Researcher: The target is RimM, a ribosome maturation factor from Betaproteobacteria. Its site is a patch of strands and loops with several hydrophobic side chains, and the binder is a nanobody.

Target sequence: MSAENNSTTQLVPMGKVGRPYGLTGAVHLYPYSQDAQTLLKSKTLLIGAVTFDVTRSRRHGDSIVAQLVGVDSPEAAAKLTNKEVLVDRALFAALPDGEYYWLDLIGLTCTNGDRVFGEISEIFESGAHPILRVKQASGVDELIPFVDAIVRSVSLAERRVDVDWEGLE

Starting nanobody: EVKLVESGGGLVQPGGSLRLSCAASGSTFRTYLMGWYRQTPGKQRDLVADIFGNGFPIYGDSVKGRFTISRDNTKNTVYLQMNSLKPEDTAVYYCYGLFRSGQLYWGQGTQVTVSS

In silico complex, binder last:
Amino acid sequence: MSAENNSTTQLVPMGKVGRPYGLTGAVHLYPYSQDAQTLLKSKTLLIGAVTFDVTRSRRHGDSIVAQLVGVDSPEAAAKLTNKEVLVDRALFAALPDGEYYWLDLIGLTCTNGDRVFGEISEIFESGAHPILRVKQASGVDELIPFVDAIVRSVSLAERRVDVDWEGLE
Amino acid sequence: EVKLVESGGGLVQPGGSLRLSCAASGSTFRTYLMGWYRQTPGKQRDLVADIFGNGFPIYGDSVKGRFTISRDNTKNTVYLQMNSLKPEDTAVYYCYGLFRSGQLYWGQGTQVTVSS
């Protein structure tokens, strides 16, 4: 099988390194709001152009505390403070059926059957549940709740999210 | 400047009813979504109910069948009818509203106490 030579590594910013934690070189990681679970499960992180393997990680309040191979002291950990944390998209954990990374939903076409709303440009929390922002040809965005009662199907292969939504007036 | 103002909280006996209201003022823009979370001391807040501008409601599991949310779009006001109240419903109830801009606003909260 001939490989496509247009392959690229997709590095996804997932959060920032905080202050050192403890005396063994662990660090706080502060995930961007939608990325906490992915960052928690990641076994390899890119920080400051350097790849680090994760030996242990766990939730700690609003952060993740991670122990990194080769970062064995508070002084070494402090050198990473405030640097952005990136993860290779290819290394993202597989999700159960019916769960999706928000980054994979951006750009998908949102439809209600034959009706086309447009492309998903943003996903954000409304406090209670995720909301899709969908750019329409009219120039007026549609906001659609991303909840089971509304979403009929998500097809990454067809690049389509089908919803039971009639729009807001 | 958007303000959300809750009213209707208070003390009620188990099995009783209360009706909360929340009005959004200070903007010419209609709210996209309005609703309530509640906060019990020592616990994380949870969704009570919210309702979209088109009337589509979402309820938290613990209140389905007992609470009914509704809205008056001409007043940018949302109402929560709470029936068959239980001591577990005791909490501070916070109104929130989402505008089409994506901006989210919270009220100051109103206390609901269900106690003998």

Modeller: Every structure and binding outcome here is computed by a predictive model, not measured. Numbering runs sequentially along each chain, without an antibody scheme.

Researcher: The first candidate changes leucine 33 to threonine in CDR1. What happens?

Modeller: Predicted binding is unchanged. Leu33 only grazes the target's Ser126 and His129, and threonine makes no lasting contact, so little seems at stake. The starting design remains the baseline.

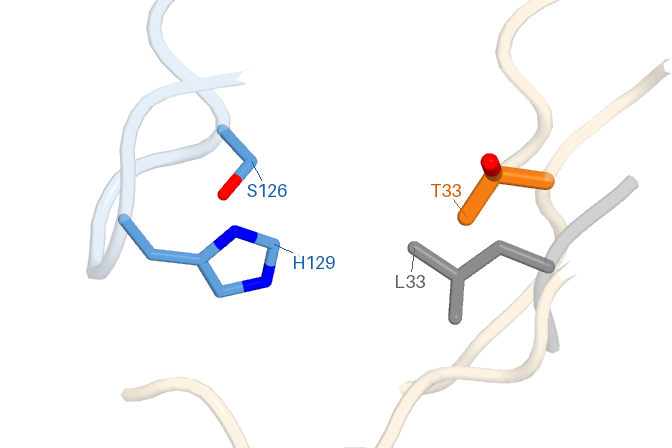
Leucine 33 to threonine near Ser126 and His129, with the old side chain gray, the new one orange and target residues blue. Here and below, any dashes link polar atoms that lie close in one sampled model; a bond that most other predictions lack is treated as absent in the text.

Researcher: And leucine 104 to alanine, in CDR3?

Modeller: It outperforms in silico and becomes the baseline. Alanine gives up leucine's contact with target Ser126, but the binder's Tyr96 now hydrogen-bonds to Ser126 and the Gly127 backbone. The smaller side chain may let it reach that loop.

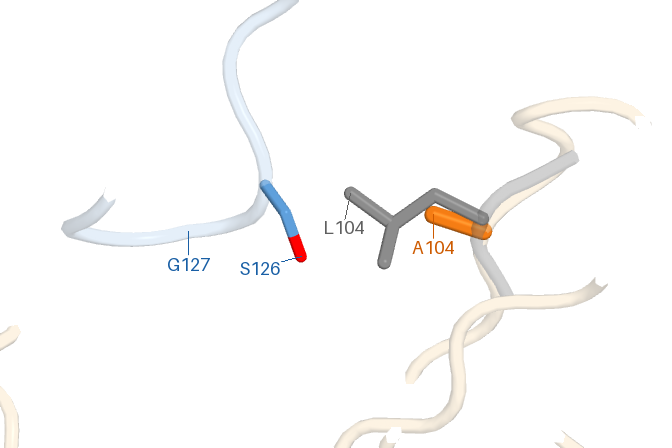
Leucine 104 to alanine, with target Ser126 and Gly127.

Researcher: What about aspartate 50 to proline in CDR2, with leucine 98 to isoleucine in CDR3?

Modeller: That is a poorer predicted binder, with no reliable placement. Asp50 hydrogen-bonds to target His129, which proline's side chain cannot do, and Leu98 rests against target Phe124 and Ser126. Either swap could be responsible.

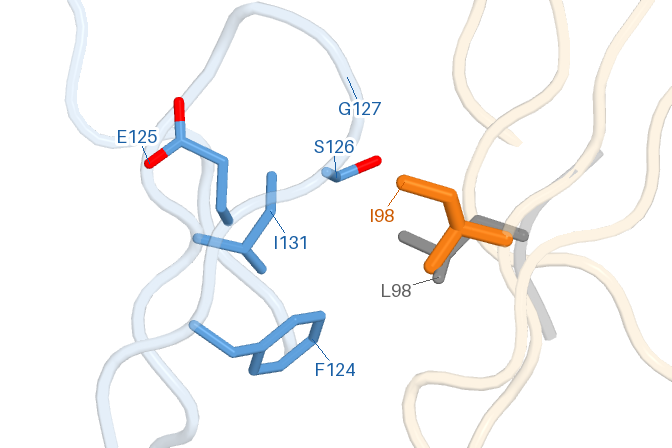
Leucine 98 to isoleucine, overlaid on the earlier pose near target Phe124 and Ser126.

Researcher: Phenylalanine 52 to tyrosine and glycine 53 to leucine, both in CDR2?

Modeller: Predicted binding is improved, and both carry forward. Tyrosine keeps the ring against target Pro145 and Trp165, while leucine, like glycine, brushes Leu168 and now also Glu169. The binder's Tyr32 and Arg100 gain packing too, so the credit cannot be assigned.

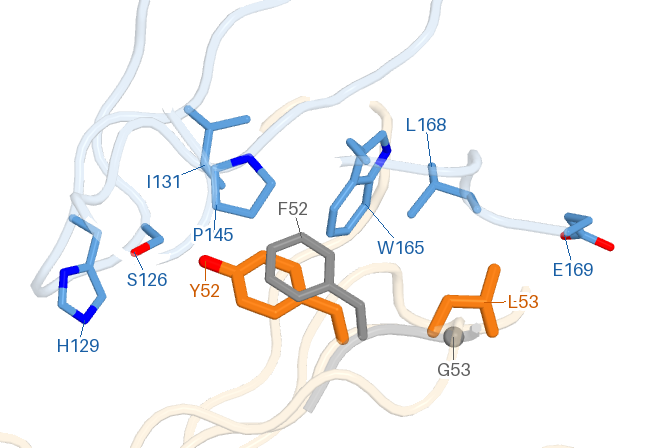
Phenylalanine 52 to tyrosine and glycine 53 to leucine, with target Pro145, Trp165, Leu168 and Glu169.

Researcher: Tyrosine 32 to serine in CDR1, plus serine 101 to lysine in CDR3?

Modeller: This candidate is far less likely to bind, by the model, which cannot place it confidently. Tyr32 lies against target Ile131, Leu143 and Leu168, greasy partners for a small polar serine. Lysine may also put positive charge near target Arg133, which Ser101 skims.

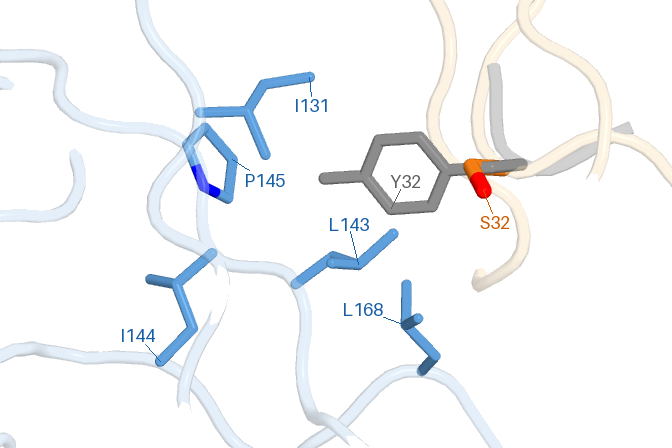
Tyrosine 32 to serine, overlaid on the earlier pose near target Ile131, Leu143 and Leu168.

Researcher: Suppose we change tyrosine 32 to tryptophan, and asparagine 54 to lysine in CDR2?

Modeller: It underperforms badly in silico, leaving the pose uncertain. Asn54 sits against target Trp165 and Leu168 and hydrogen-bonds to the Gly167 backbone. Lysine may be too long for that fit, or tryptophan too bulky beside target Leu143.

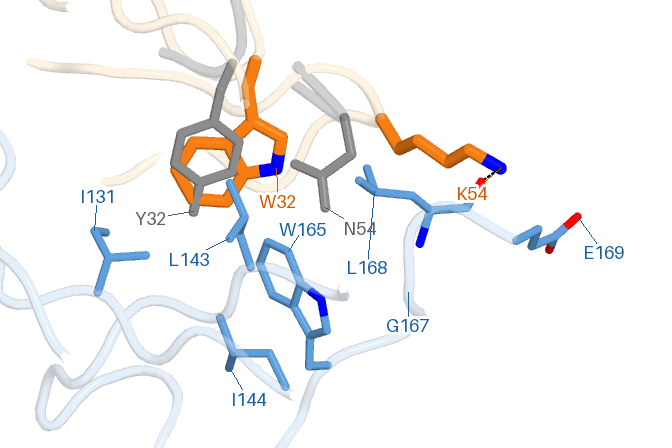
Tyrosine 32 to tryptophan and asparagine 54 to lysine, with target Leu143, Trp165, Gly167 and Leu168.

Researcher: Phenylalanine 56 to glutamate in CDR2, with tyrosine 96 to leucine in CDR3?

Modeller: Predicted binding is sharply reduced, and no dependable pose emerges. Phe56 covers target Ile150 and Trp165, where burying a charge would probably be costly. Leucine also lacks the hydroxyl that Tyr96 offers the target's Ser126 and Gly127 backbone.

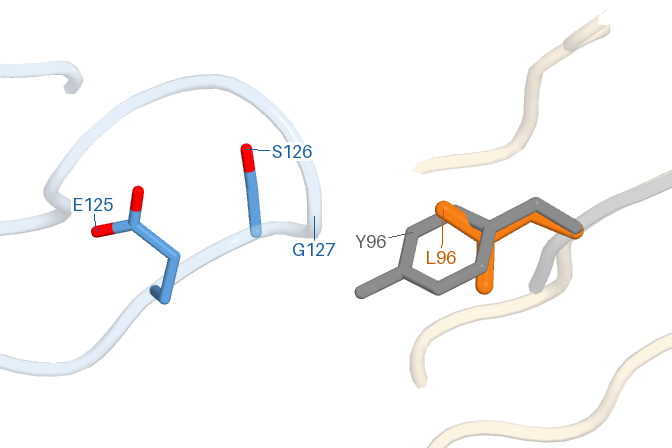
Tyrosine 96 to leucine, overlaid on the earlier pose near target Ser126 and Gly127.

Researcher: Arginine 100 to serine and alanine 104 to glutamine, both in CDR3?

Modeller: This is a better predicted binder and our new baseline. Serine drops arginine's contacts with target Arg133, Asp141 and Leu143, while glutamine lightly touches Phe124, Glu125 and Ser126. The binder's Tyr52, Phe56 and Leu98 gain hydrophobic packing, which may outweigh the lost hydrogen bonds.

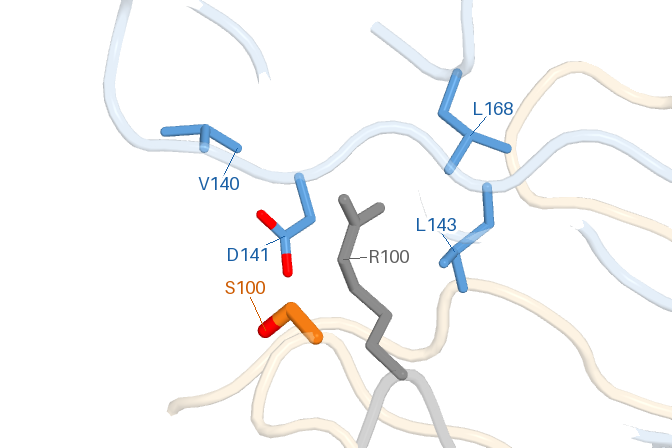
Arginine 100 to serine, with target Asp141 and Leu143.

Researcher: What does asparagine 54 to valine do alone?

Modeller: The candidate is predicted to bind much more weakly, without a trustworthy pose. Valine's branched, nonpolar side chain cannot hydrogen-bond to the target's Gly167 backbone, and it may fit poorly beside Trp165 and Leu168.

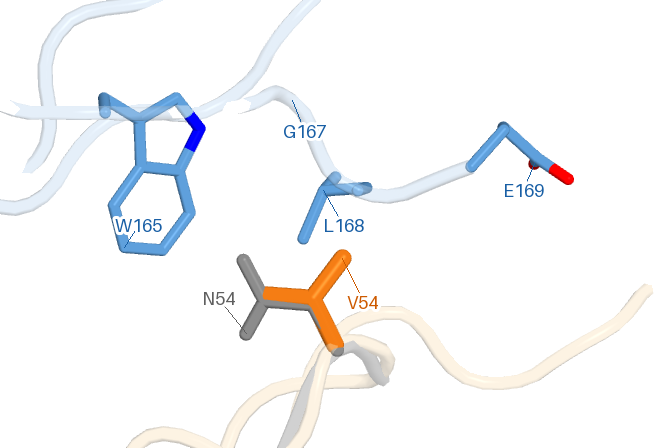
Asparagine 54 to valine, overlaid on the earlier pose near target Trp165, Gly167 and Leu168.

Researcher: Aspartate 50 to threonine, together with leucine 53 to glycine?

Modeller: By the model, it is much less likely to bind, and its position is unclear. Asp50 now only grazes target Ser126 and His129, whereas Leu53 nestles against Leu168 and Glu169. Losing that packing could matter, though earlier designs manage with glycine, so threonine is also suspect.

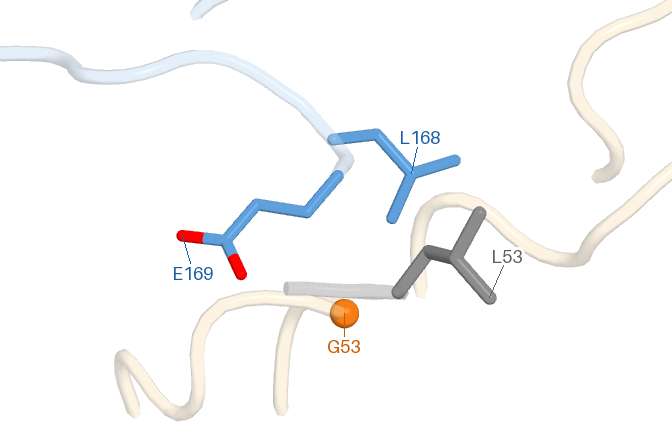
Leucine 53 to glycine, with target Leu168 and Glu169.

Researcher: Tyrosine 52 to tryptophan and asparagine 54 to leucine?

Modeller: That makes a far poorer predicted binder, again without a settled pose. Tyr52 hydrogen-bonds to target His129 while lying against Pro145, Trp165 and Leu168, and a larger ring may not fit. Leucine also removes the polar group that Asn54 offers target Gly167.

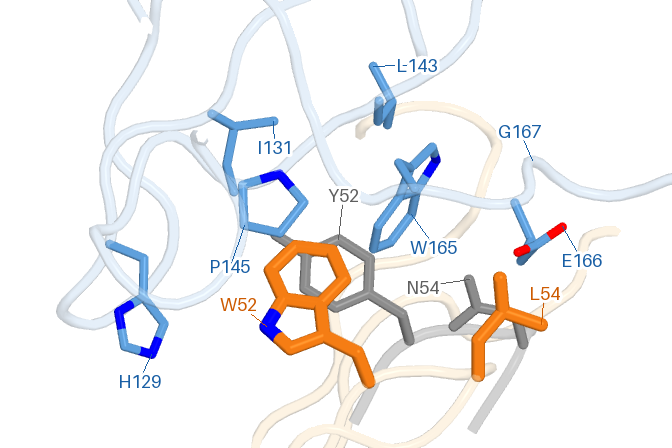
Tyrosine 52 to tryptophan and asparagine 54 to leucine, with target His129, Pro145, Trp165 and Gly167.

Researcher: Tyrosine 32 to valine with phenylalanine 56 to alanine?

Modeller: Predicted binding is reduced, and the pose shifts. Valine keeps target Leu143 and Leu168 and adds Pro145 and Trp165. Alanine abandons Phe56's contacts with target Pro145, Ile150 and Trp165, merely brushing Ala149, and the binder's Tyr52 leaves Trp165 too.

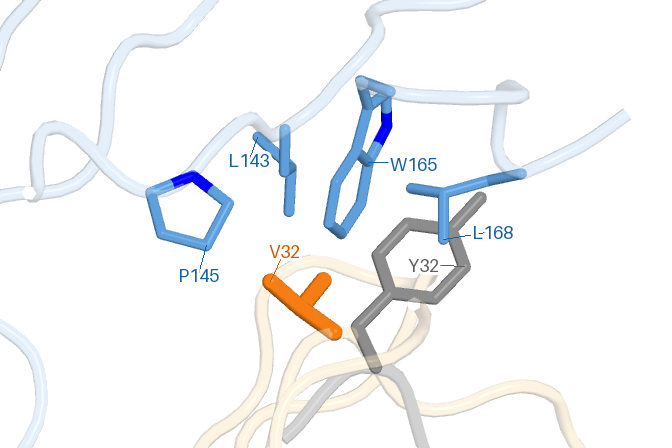
Tyrosine 32 to valine, with the old binder overlaid on the new pose near target Leu143, Pro145, Trp165 and Leu168.

Researcher: And tyrosine 32 to valine with proline 57 to isoleucine, in CDR2?

Modeller: It is predicted to bind more tightly and takes over as the baseline. Valine preserves the packing against target Leu143 and Leu168. Neither residue at 57 makes steady contact, so any effect there is probably indirect. Since valine is tolerated here, losing Phe56 likely explains the previous candidate.

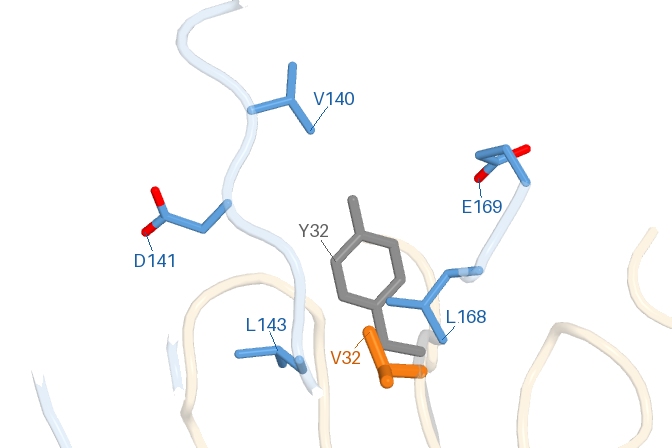
Tyrosine 32 to valine, with target Leu143 and Leu168.

Researcher: Asparagine 54 to tyrosine?

Modeller: It underperforms in silico. Tyrosine still touches target Trp165 and hydrogen-bonds to the Gly167 and Leu168 backbone. However, the binder's Arg30, Leu53 and Phe56 lose their contacts with Glu169, Leu168 and Trp165 respectively, suggesting that the ring disturbs its neighbours.

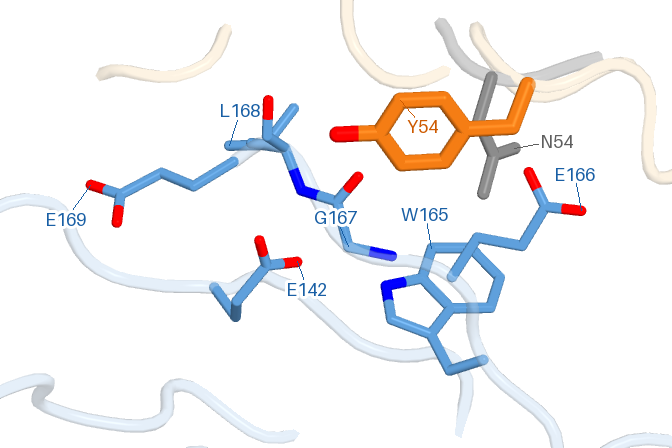
Asparagine 54 to tyrosine, with target Trp165, Gly167 and Leu168.

Researcher: Serine 101 to tyrosine?

Modeller: The model finds it about as likely to bind, so the baseline stays. Serine skims target Arg133, while tyrosine hydrogen-bonds to it through its own backbone. The ring itself seems to add little.

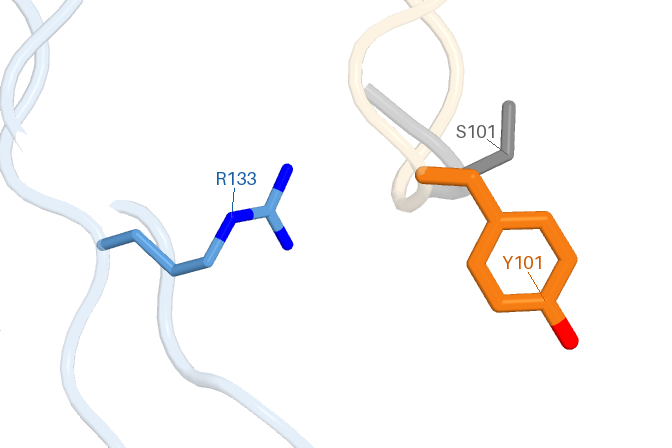
Serine 101 to tyrosine, with target Arg133.

Researcher: Tyrosine 96 to aspartate?

Modeller: Predicted binding holds level, and we keep tyrosine. Aspartate loses the packing against target Ser126 and Gly127 and the bond to the Gly127 backbone. The binder's Tyr37 and Gln104 form bonds to the Ser126 backbone, perhaps compensating.

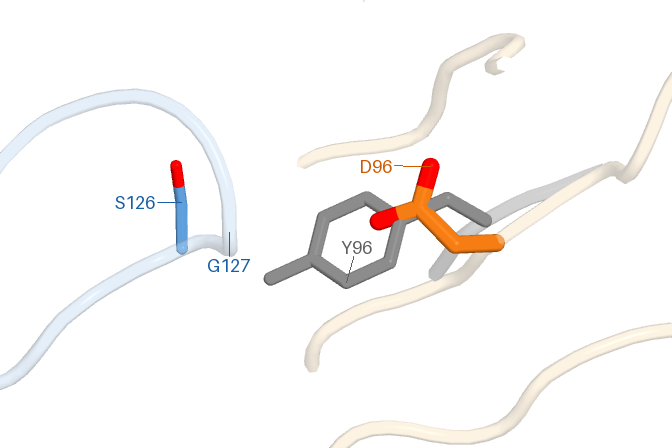
Tyrosine 96 to aspartate, with target Ser126 and Gly127.

Researcher: Arginine 30 to histidine, in CDR1?

Modeller: It performs about equally in silico and is not adopted. Histidine forfeits arginine's salt bridge to target Glu169 and finds no other partner, so that bridge appears dispensable.

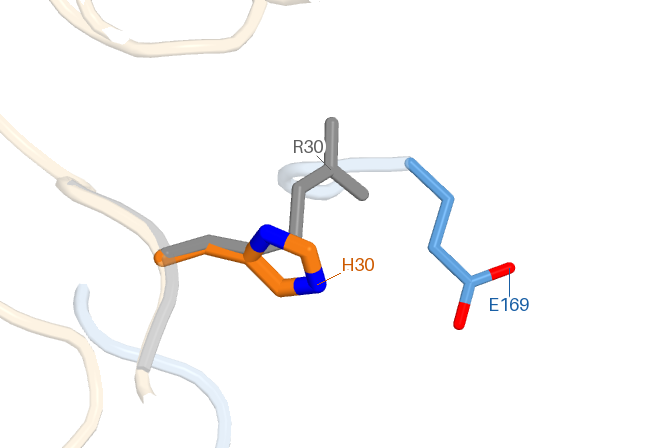
Arginine 30 to histidine, with target Glu169.

Researcher: Tyrosine 52 to asparagine, with leucine 98 to valine?

Modeller: This one is predicted to bind far more weakly, with no convincing placement. Both side chains shrink, probably giving up Tyr52's hold on target His129, Pro145 and Trp165 and Leu98's on Phe124. Their effects cannot be separated.

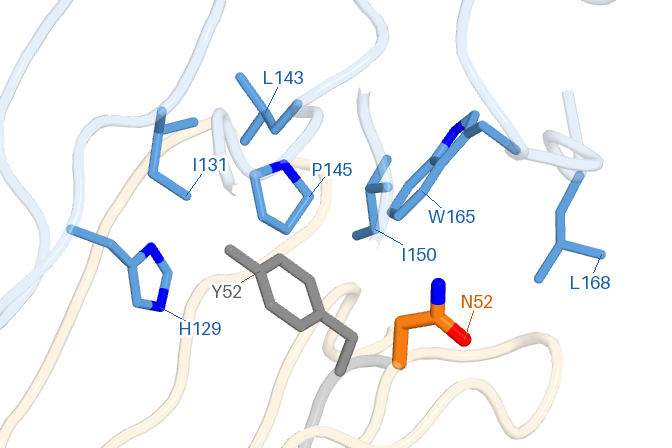
Tyrosine 52 to asparagine, with target His129, Pro145 and Trp165.

Researcher: Which design comes out best overall?

Modeller: The baseline carrying Val32, Tyr52, Leu53, Ile57, Ser100 and Gln104. It is a far better predicted binder than the start, with a confidently modelled interface.

Final nanobody: EVKLVESGGGLVQPGGSLRLSCAASGSTFRTVLMGWYRQTPGKQRDLVADIYLNGFIIYGDSVKGRFTISRDNTKNTVYLQMNSLKPEDTAVYYCYGLFSSGQQYWGQGTQVTVSS

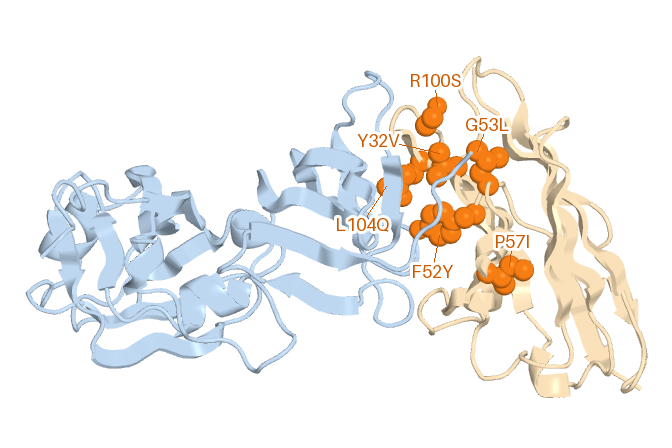
The final complex, with the target pale blue, the binder pale orange and side chains that differ from the start as orange spheres.

Researcher: So what does this target want from a binder?

Modeller: The predictions favor aromatic rings at binder positions 52 and 56, over target Pro145 and Trp165, and asparagine at 54 beside the Gly167 backbone. They favor nonpolar side chains at 32 and 53 against target Leu168, and leucine at 98 against Phe124. The framework's Tyr37 and Leu47 meet target Ala128 in the final model, though neither is varied.

Binder positions 30, 33, 96 and 101 each tolerate a swap, and arginine at 100 is not needed. The predictions argue most directly against replacing Asn54. From paired swaps, and so less certainly, they also discourage replacing Asp50, shrinking or charging the hydrophobic contacts at 52, 56 and 98, and putting serine at 32 or tryptophan at 32 or 52.